# Design review: a minibinder against a Bacteroidales family 4 glycosyltransferase

The surface covered on this Bacteroidales glycosyltransferase family 4 protein was mostly helical. It took in a hydrophobic face of the C-terminal helix, the loop leading into it and a neighbouring helix, with charged side chains among them. The binder was a 65-residue design with two helices.

Target sequence: AGYLDANKGYRDLLKSFACISNKYEQWKLVFAGKGEIDEGKKLAEVLNIGGKVKFIGWITGEQKNEVFSKASALCLPSYAEGFPMVVLEAWAYGLPVICTPVGGLPDVIRDGENCLVFHPGNIEELSIALERIMADTSLRLNLSKNAIYLSKTRFEPRVICNELKFVYEHILG

Starting binder sequence: MKKLKKIIKKIARELYKDFEKGMKELEKYYEKYGDNKKKIFKKFADFLGFHLYMIKLFKKLLKNA

This is the structural model for those sequences.
């Protein structure tokens, strides 16, 4: 889940999707979060993709499970993040992820293997990444397989806890 | 004298106590729900994210001190 604001992340995604949406008419874009929903809807209309974009507000719990279960991919076009747990959640659902290399993500992402990477604000890179996900079923399946593998291994919650334990103990001496 | 390092360790010690409680709760949840990653992340995402963030912050502060 996220927050829509004036930091341009959702705008970049809308613009990038608009560049390719006519080629991939069965694909739709769903935004979950609070904030500039009206502004987002207006931009979608200006870009002539209003019928392909939904804004569903802030979601939690079972609503989140339903959205992730029905989704084909997660896009996180952020300019700044702490450690975005939504990526780890998406990987547990086997979702291919398109994201920016910000915050805690550079330590864990590998373009082409566990996600597709684009740089913040780069509409062309994001459009290319979206098109790769939409057009290449083999890529989607491979990213999904790698995501599930990571969720069961490197990012299994017990493994994360053991790593945190070692780091805390090292700091404490 | 490394006063910043001492302060960081004091805070880390308190956070580690919270972390240990959370680990115990995580283990209880695994016993109840098994390896259901969706349920585990639903319950513990904020816990895991907070401590991952704090460890990264501590490493940055200690490196700069």
């Amino acid at each position: 889940a996220g927050y829509l604001d004036a930091n341009k992340g959702y705008r970049d995604l809308l613009k990038s999707f608009a560049c390719i949406s006519n080629k991939y008419e069965q694909w739709k874009l769903v935004f979950a979060g609070k904030g500039e929903i009206d502004e987002g809807k207006k931009l979608a209309e200006v870009l002539n993709i209003g019928g392909k974009v939904k804004f569903i507000g802030w979601i939690t719990g079972e609503q989140k499970n339903e959205v992730f279960s029905k989704a084909s991919a997660l896009c996180l076009p952020s300019y700044a993040e702490g450690f975005p747990m939504v990526v780890l959640e998406a990987w547990a659902y086997g979702l291919p992820v398109i994201c920016t290399p910000v915050g805690g993500l550079p330590d864990v992402i590998r373009d082409g293997e566990n996600c597709l990477v684009f740089h913040p604000g780069n509409i062309e890179e994001l459009s290319i990444a979206l098109e790769r996900i939409m057009a290449d079923t083999s890529l989607r399946l491979n990213l999904s397989k790698n995501a599930i593998y990571l969720s069961k291994t490197r990012f299994e919650p017990r493994v994360i806890c053991n790593e945190l334990k070692f780091v805390y103990e090292h700091i404490l001496g | 004298m490394k006063k910043l390092k001492k302060i960081i360790k004091k805070i880390a010690r308190e956070l580690y106590k919270d972390f240990e409680k959370g680990m115990k709760e995580l283990e209880k949840y695994y016993e109840k729900y098994g390896d259901n990653k969706k349920k585990i992340f639903k319950k513990f995402a904020d816990f895991l994210g907070f401590h991952l963030y704090m460890i990264k912050l501590f490493k940055k502060l200690l490196k700069n001190a």

All structures and effects on binding described here came from computation, and none from experiment. Each round applied several swaps to the parent sequence, meaning the best design up to that point. Swapped positions always belong to the binder, and the residues they touched to the target.

## The C-terminal helix and the patch around target Leu88

Round 1 combined Arg13Lys, Phe19Met, Asp35His and Lys56Leu. Binder Phe19 had lain against target Cys161, Leu164, Lys165 and Tyr168, and Lys56 had formed a salt bridge with Asp107. The resulting binder was predicted to grip about as firmly as the parent sequence, which was kept. Met19 lost Lys165, while Leu56 exchanged its polar bonds for contact with Phe83 and Gly104, so gains and losses may have cancelled.

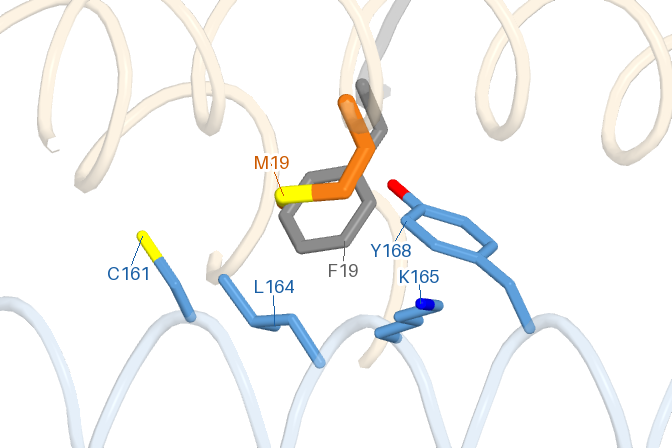
Phe19Met beside target Cys161, Leu164, Lys165 and Tyr168, with the old side chain gray, the new one orange and target residues blue. These views use one predicted model apiece and draw its polar contacts as dashes; the text follows the consensus of the predictions, so the two can differ.

Round 2 made Arg13Gln, Leu15Arg, Phe41Glu and Leu52Phe. Binder Phe41 had sat among target Met85, Leu88, Glu89, Ala92 and Pro157, and Leu15 against Tyr168. According to the model, these swaps likely diminished binding severely. No reliable bound arrangement emerged, but putting charges into two largely hydrophobic contacts was a plausible cause.

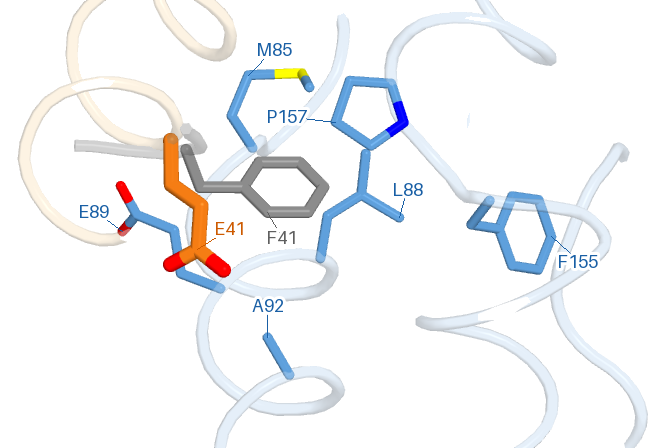
Phe41Glu with target Met85, Leu88, Glu89, Ala92 and Pro157.

Round 3 introduced Lys9Trp, Phe41Met, Lys42Tyr and Ile55Trp. Next to Phe41, binder Lys42 had touched target Gly61, while Ile55 had met Leu164, Val167 and Tyr168. The set weakened predicted binding. Trp9 and Tyr42 gained hydrogen bonds to the target backbone, but Met41 lost Met85 and Glu89, and Trp55 lost Leu164 and Tyr168. The poorer packing probably outweighed the new bonds.

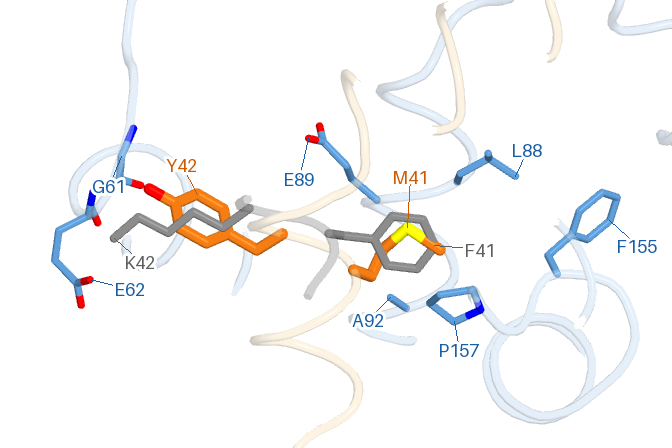
Phe41Met and Lys42Tyr with target Gly61, Leu88, Ala92 and Pro157.

Round 4 paired Phe41Tyr, in the Leu88 patch, with Lys42Ala, at the Gly61 contact. The variant was predicted to bind more avidly than the parent sequence and replaced it. Tyr41 retained most of the ring's contacts and hydrogen-bonded to the backbone of target Phe155, while Ala42 only grazed Glu89. The added hydroxyl was the likelier contributor, though neither swap was tested alone.

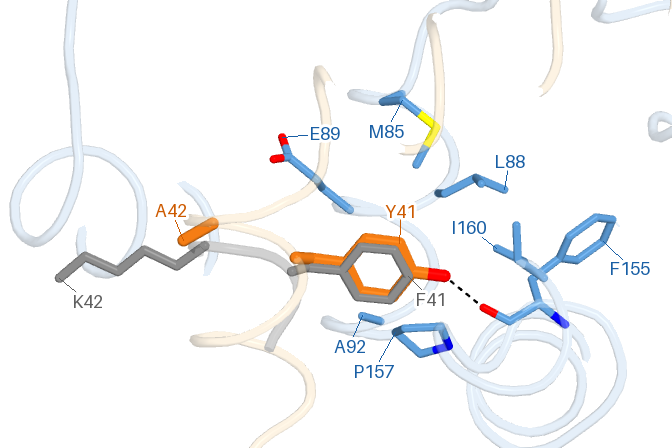
Phe41Tyr and Lys42Ala with target Met85, Leu88, Phe155 and Pro157.

## The face around target Tyr168 and the polar rim

Round 5 brought Glu27Lys, Ala42Leu, Ile55Leu and Phe58Leu. Binder Glu27 had paired with target Arg158, and Phe58 had covered Tyr168 and Ile171. Computed binding came out about equal to that of the parent sequence. The salt bridge and most contact at position 58 disappeared, perhaps offset by Leu42 reaching Lys64. Leu55 kept the same partners as isoleucine.

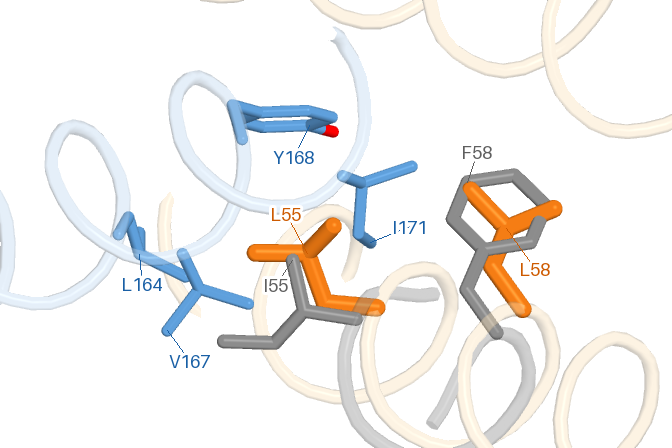
Ile55Leu and Phe58Leu with target Leu164, Val167, Tyr168 and Ile171.

Round 6 tested Tyr16Phe, Phe19Met, Phe47Ile and Leu48Met. Binder Tyr16 had hydrogen-bonded to target Glu169, and Leu48 had rested on Met85, Pro157 and Ile160. Modelled recognition of the target was poorer than in the parent sequence. Phe16 could not make the hydrogen bond, and Met48 shifted to Cys161 and Leu164. Either change could have contributed.

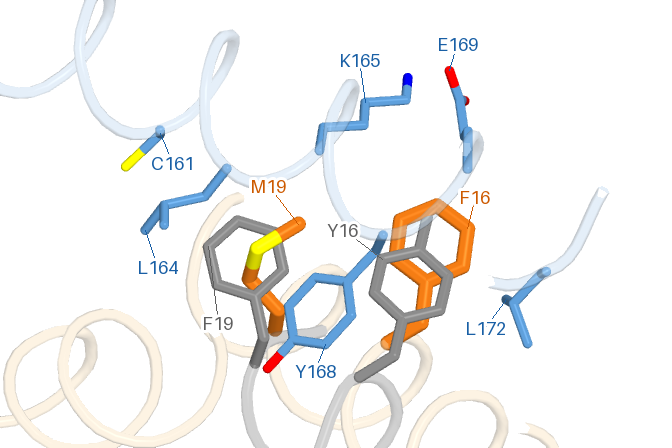
Tyr16Phe and Phe19Met with target Leu164, Lys165, Tyr168 and Glu169.

Round 7 combined Arg13Gly, Tyr16Ala, Tyr30Trp and Lys56Tyr. The two original tyrosines had bonded to target Glu169 and Glu156, and Lys56 to Gly103 and Asp107. This yielded a binder expected to hold on about as firmly as the parent sequence. Both glutamate bonds were lost, but Tyr56 kept the bond to the Gly103 backbone. New contacts, including a salt bridge from binder Asp35 to target Arg158, may have compensated.

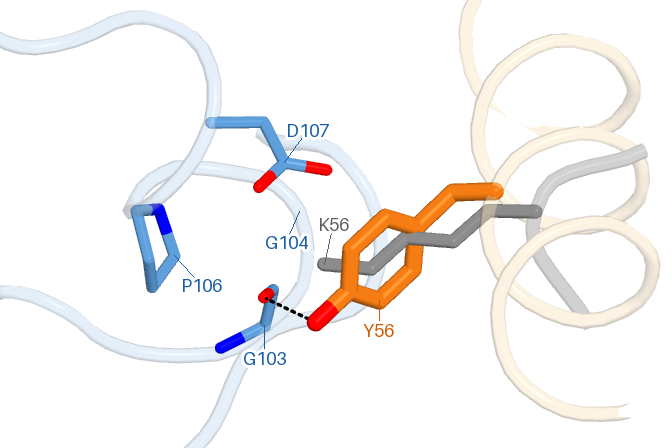
Lys56Tyr with target Gly103, Gly104, Pro106 and Asp107.

Round 8 made Phe19Leu, Tyr30Trp, Lys38Ile and Tyr53Asn, at positions whose target partners had included Cys161, Glu156, Tyr93 and Gly82, respectively. The model suggested essentially no effect on binding. Leu19 lost Cys161 and Trp30 lacked the hydrogen bond to Glu156, while Asn53 bonded to the Phe83 backbone, possibly an even trade.

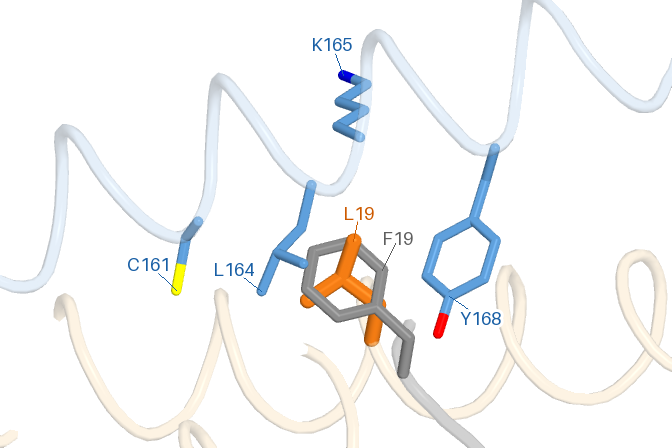
Phe19Leu with target Cys161, Leu164, Lys165 and Tyr168.

## Around target Glu89, Ala92 and Pro157

Round 9 introduced Leu15Val, Lys28Glu, Lys37Ile and Ala45Ser. Binder Lys37 had formed a salt bridge with target Glu156, and Ala45 had touched Met85 and Glu89. The swaps strengthened predicted binding, and all were carried forward. Ser45 hydrogen-bonded to Glu89, Ile37 stayed against Glu156 and Pro157 without the charge pair, Val15 kept Tyr168, and Glu28 made no lasting contact. A small hydroxyl facing a carboxylate offered a plausible explanation, although it was not isolated.

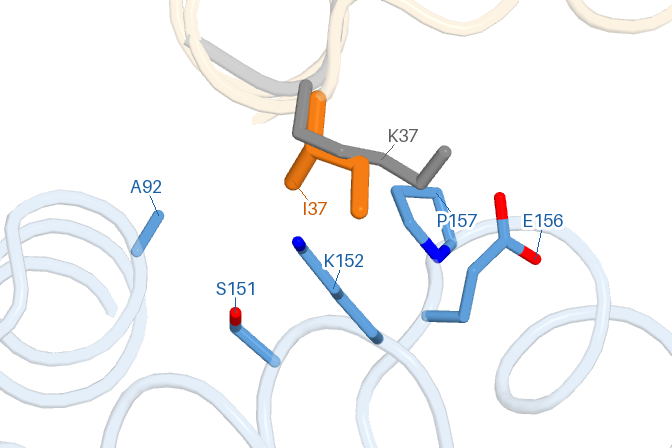
Lys37Ile with target Lys152, Glu156 and Pro157.

Round 10 tested Lys9Leu, Arg13Trp, Ile37Trp and Ile55Thr. Binder Arg13 had leaned on target Leu172, and Ile37 on Glu156 and Pro157. The variant was expected to bind less avidly than the parent sequence. Trp37 moved to Ala92 and Lys152, and binder Tyr16 lost its hydrogen bond, whereas Thr55 kept its partners. Excess bulk at position 37 was one possible cause.

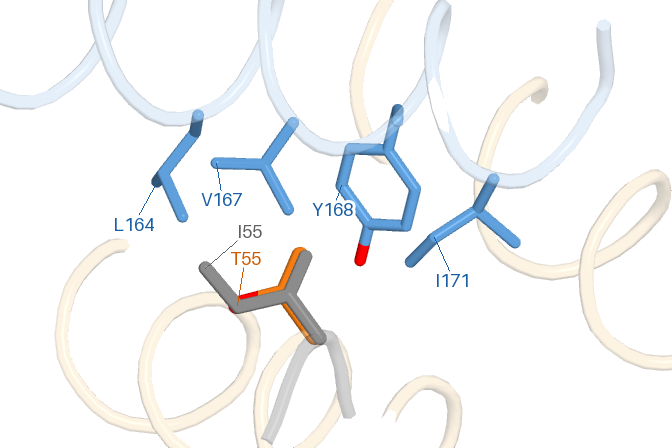
Ile55Thr with target Leu164, Val167, Tyr168 and Ile171.

Round 11 brought Met23Ala, Lys38Gln, Ile40Ala and Leu52Ile. The first three positions had touched target Cys161, Tyr93 and Pro157, respectively, and Leu52 had met Phe83, Ile160 and Leu164. Computed binding came out stronger, making this the parent sequence. Gln38 hydrogen-bonded to the Ala92 backbone, both alanines largely withdrew from the target, and Ile52 lost Ile160. Binder Leu26 settled on target Pro157, and Asp35 replaced Glu27 as the salt-bridge partner of Arg158. The new bond or a closer fit around smaller side chains may have helped.

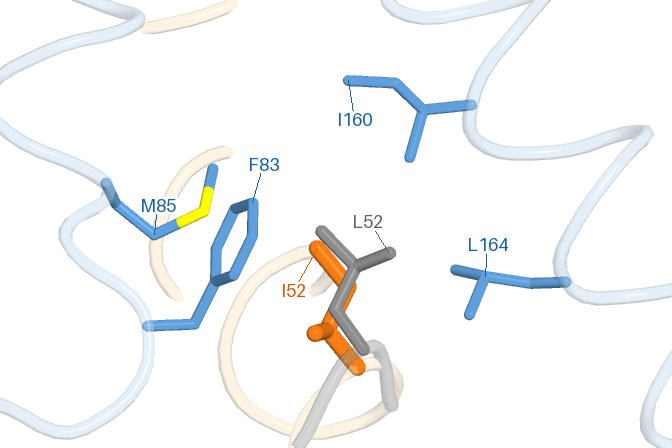
Leu52Ile with target Phe83, Met85, Ile160 and Leu164.

## The helix end at target Ile171 and the central patch

Round 12 paired Leu4Lys, away from the interface, with Ile55Thr, on target Leu164, Val167 and Tyr168. Predicted recognition was about equal to that of the parent sequence. Thr55 held those contacts and added Ile171, suggesting that a smaller branched side chain sufficed.

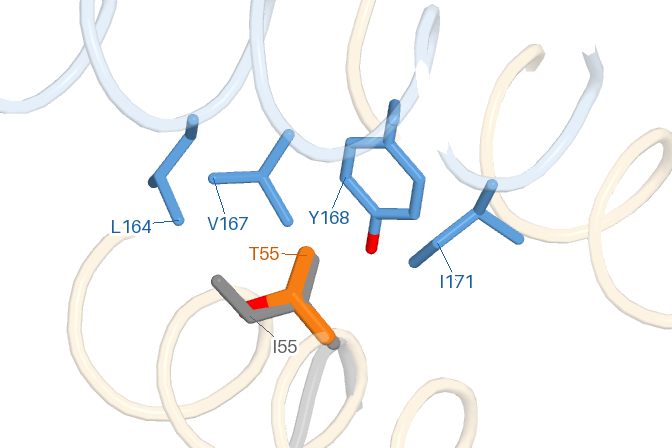
Ile55Thr beside target Leu164, Val167, Tyr168 and Ile171.

Round 13 made Ile11Glu and Lys63Arg, where neither original residue had consistently reached the target. The resulting binder gripped about as firmly as the parent sequence in the model. The replacements also stayed clear of the target, which probably explained the result.

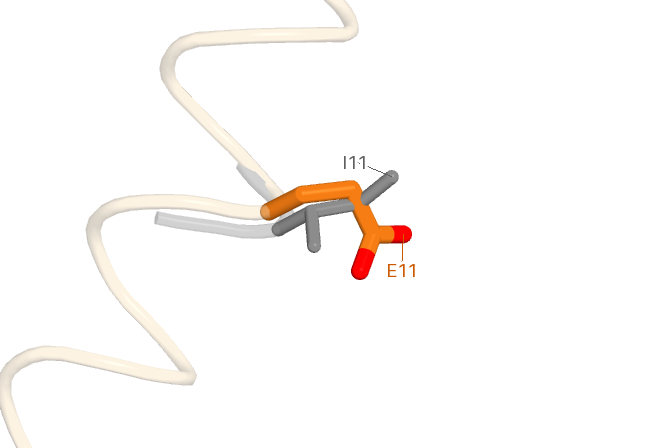
Ile11Glu, with no target residue near enough to be drawn.

Round 14 combined Leu26Ile, Tyr41Val, Phe47His and Leu62Trp. Binder Tyr41 had filled the Leu88 patch, and Leu26 and Phe47 had both touched target Cys161. By the model's account, binding likely fell sharply. Val41 lost Met85 and the Phe155 bond, while Ile26 and His47 made little or no contact. Valine was probably too short to replace the ring, and the losses at Cys161 may have added to the cost.

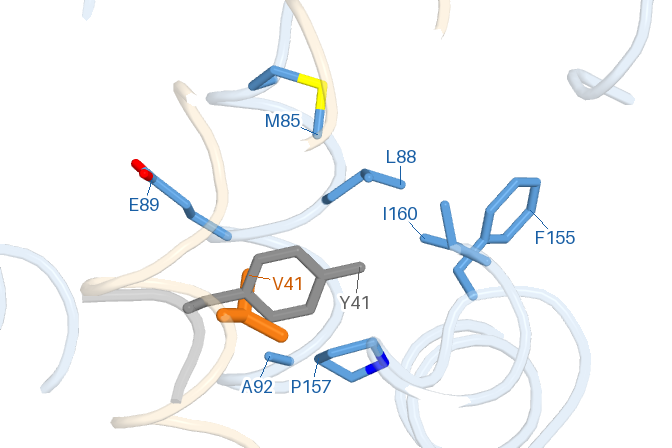
Tyr41Val with target Met85, Leu88, Phe155 and Pro157.

Round 15 joined Tyr53Phe, at a position then without a stable partner, to Ile55Thr on the target's C-terminal helix. The pair left predicted binding essentially unchanged. Phe53 remained unengaged, and Thr55 traded Leu164 for Ile171, apparently at little cost.

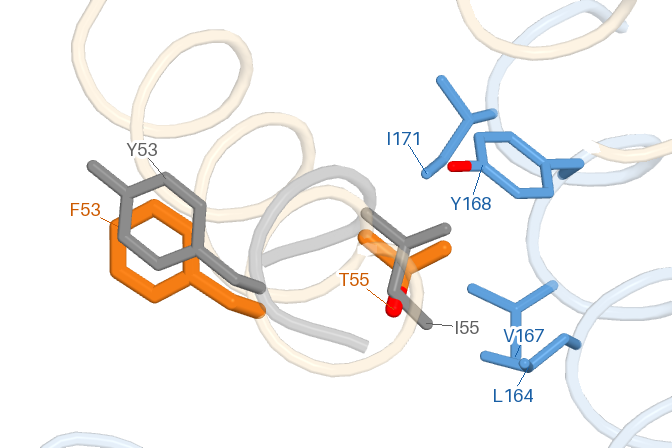
Ile55Thr and Tyr53Phe with target Leu164, Val167, Tyr168 and Ile171.

Round 16 introduced Phe19Leu, Glu27Gln, Leu48Val and Ile55Met. Binder Phe19 had reached target Cys161, Glu27 had touched Arg158, and Leu48 had spanned Met85, Pro157 and Ile160. The variant was predicted to bind less avidly than the parent sequence. Leu19 lost Cys161, Val48 lost Pro157, and binder His51 lost its hydrogen bond to Tyr168, although Met55 gained one through its backbone. Since Leu19 had been tolerated in round 8, the changes at positions 48 and 51 seemed likelier causes.

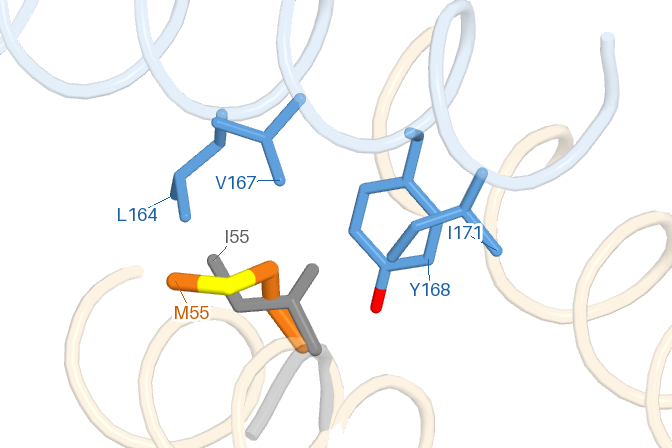
Ile55Met with target Leu164, Val167, Tyr168 and Ile171.

Round 17 tested Leu26Arg, Gln38Glu, Tyr41Leu and Leu62Tyr. Binder Leu26 had covered target Pro157, Arg158 and Cys161, while Gln38 and Tyr41 had bonded to the target backbone. Modelled recognition was far poorer than in the parent sequence. Both bonds vanished, Leu41 kept only Glu89 and Pro157, and Arg26 disengaged, perhaps repelled by Arg158. Together these losses probably undermined the centre of the interface.

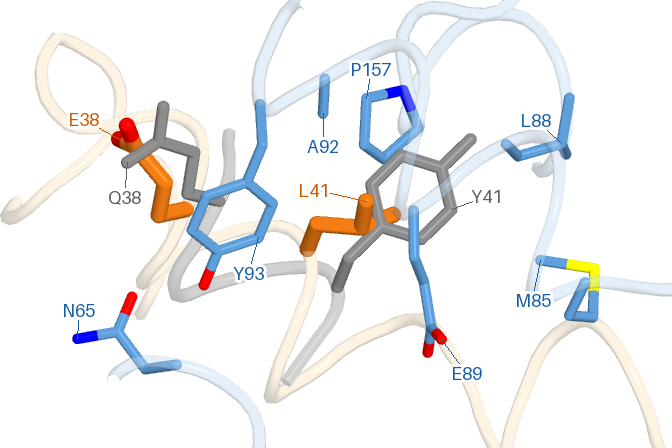
Tyr41Leu and Gln38Glu with target Leu88, Glu89, Ala92, Tyr93 and Pro157.

Round 18 paired Ile55Thr, on target Leu164, Val167 and Tyr168, with Lys63Arg, outside the interface. Computed binding came out level with the parent sequence, or nearly so. Thr55 again exchanged Leu164 for Ile171 and Arg63 found no partner, consistent with tolerance at both positions.

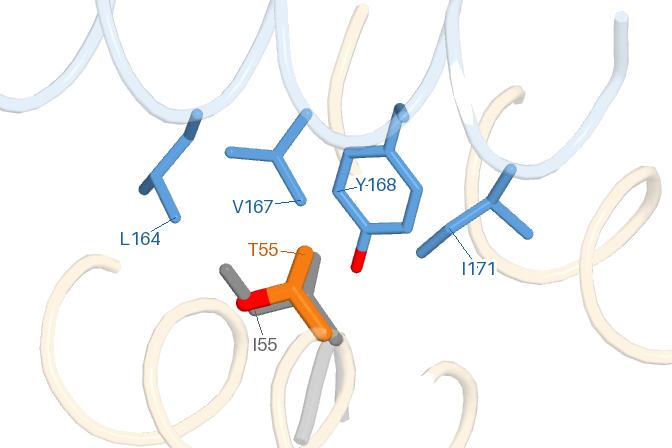
Ile55Thr against target Leu164, Val167, Tyr168 and Ile171.

## The whole interface

The best design came from round 11 and carried the swaps of rounds 4, 9 and 11. Its interface was modelled with confidence, and its predicted binding was far better than that of the starting design.

Best binder sequence: MKKLKKIIKKIAREVYKDFEKGAKELEEYYEKYGDNIQKAYAKFSDFLGFHIYMIKLFKKLLKNA

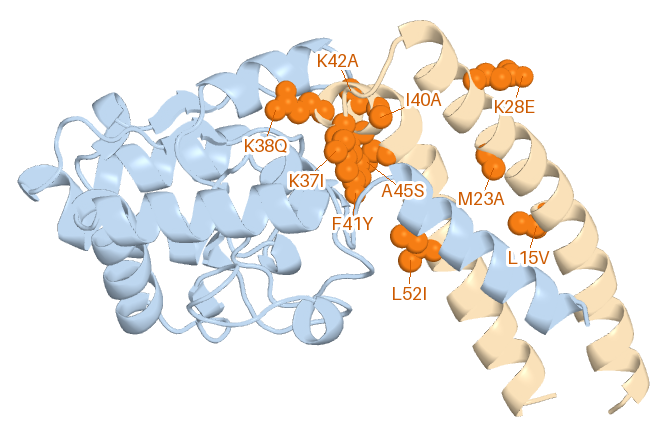
The final complex, with the target pale blue, the binder pale orange and side chains that differ from the start as orange spheres.

Above all, the predictions favored an aromatic ring at binder position 41, preferably tyrosine, which covered the Leu88 patch and bonded to the backbone of target Phe155. Around it they favored leucines at binder positions 26 and 48 and isoleucine at 37, all against target Pro157. Neutral hydrogen-bond donors suited the edge, with Gln38 facing target Ala92 and Ser45 facing Glu89. Binder Tyr16, Phe19, Phe47, His51, Ile52 and Ile55 covered the target's C-terminal helix with mostly aromatic or aliphatic side chains, and position 55 also accepted leucine or threonine.

Because the swaps came in groups, these preferences remained inferences. Within that limit, the predictions argued against a non-aromatic residue at binder position 41, charges at 15 or 26, tryptophan at 37 or 55, and methionine or valine in place of Leu48.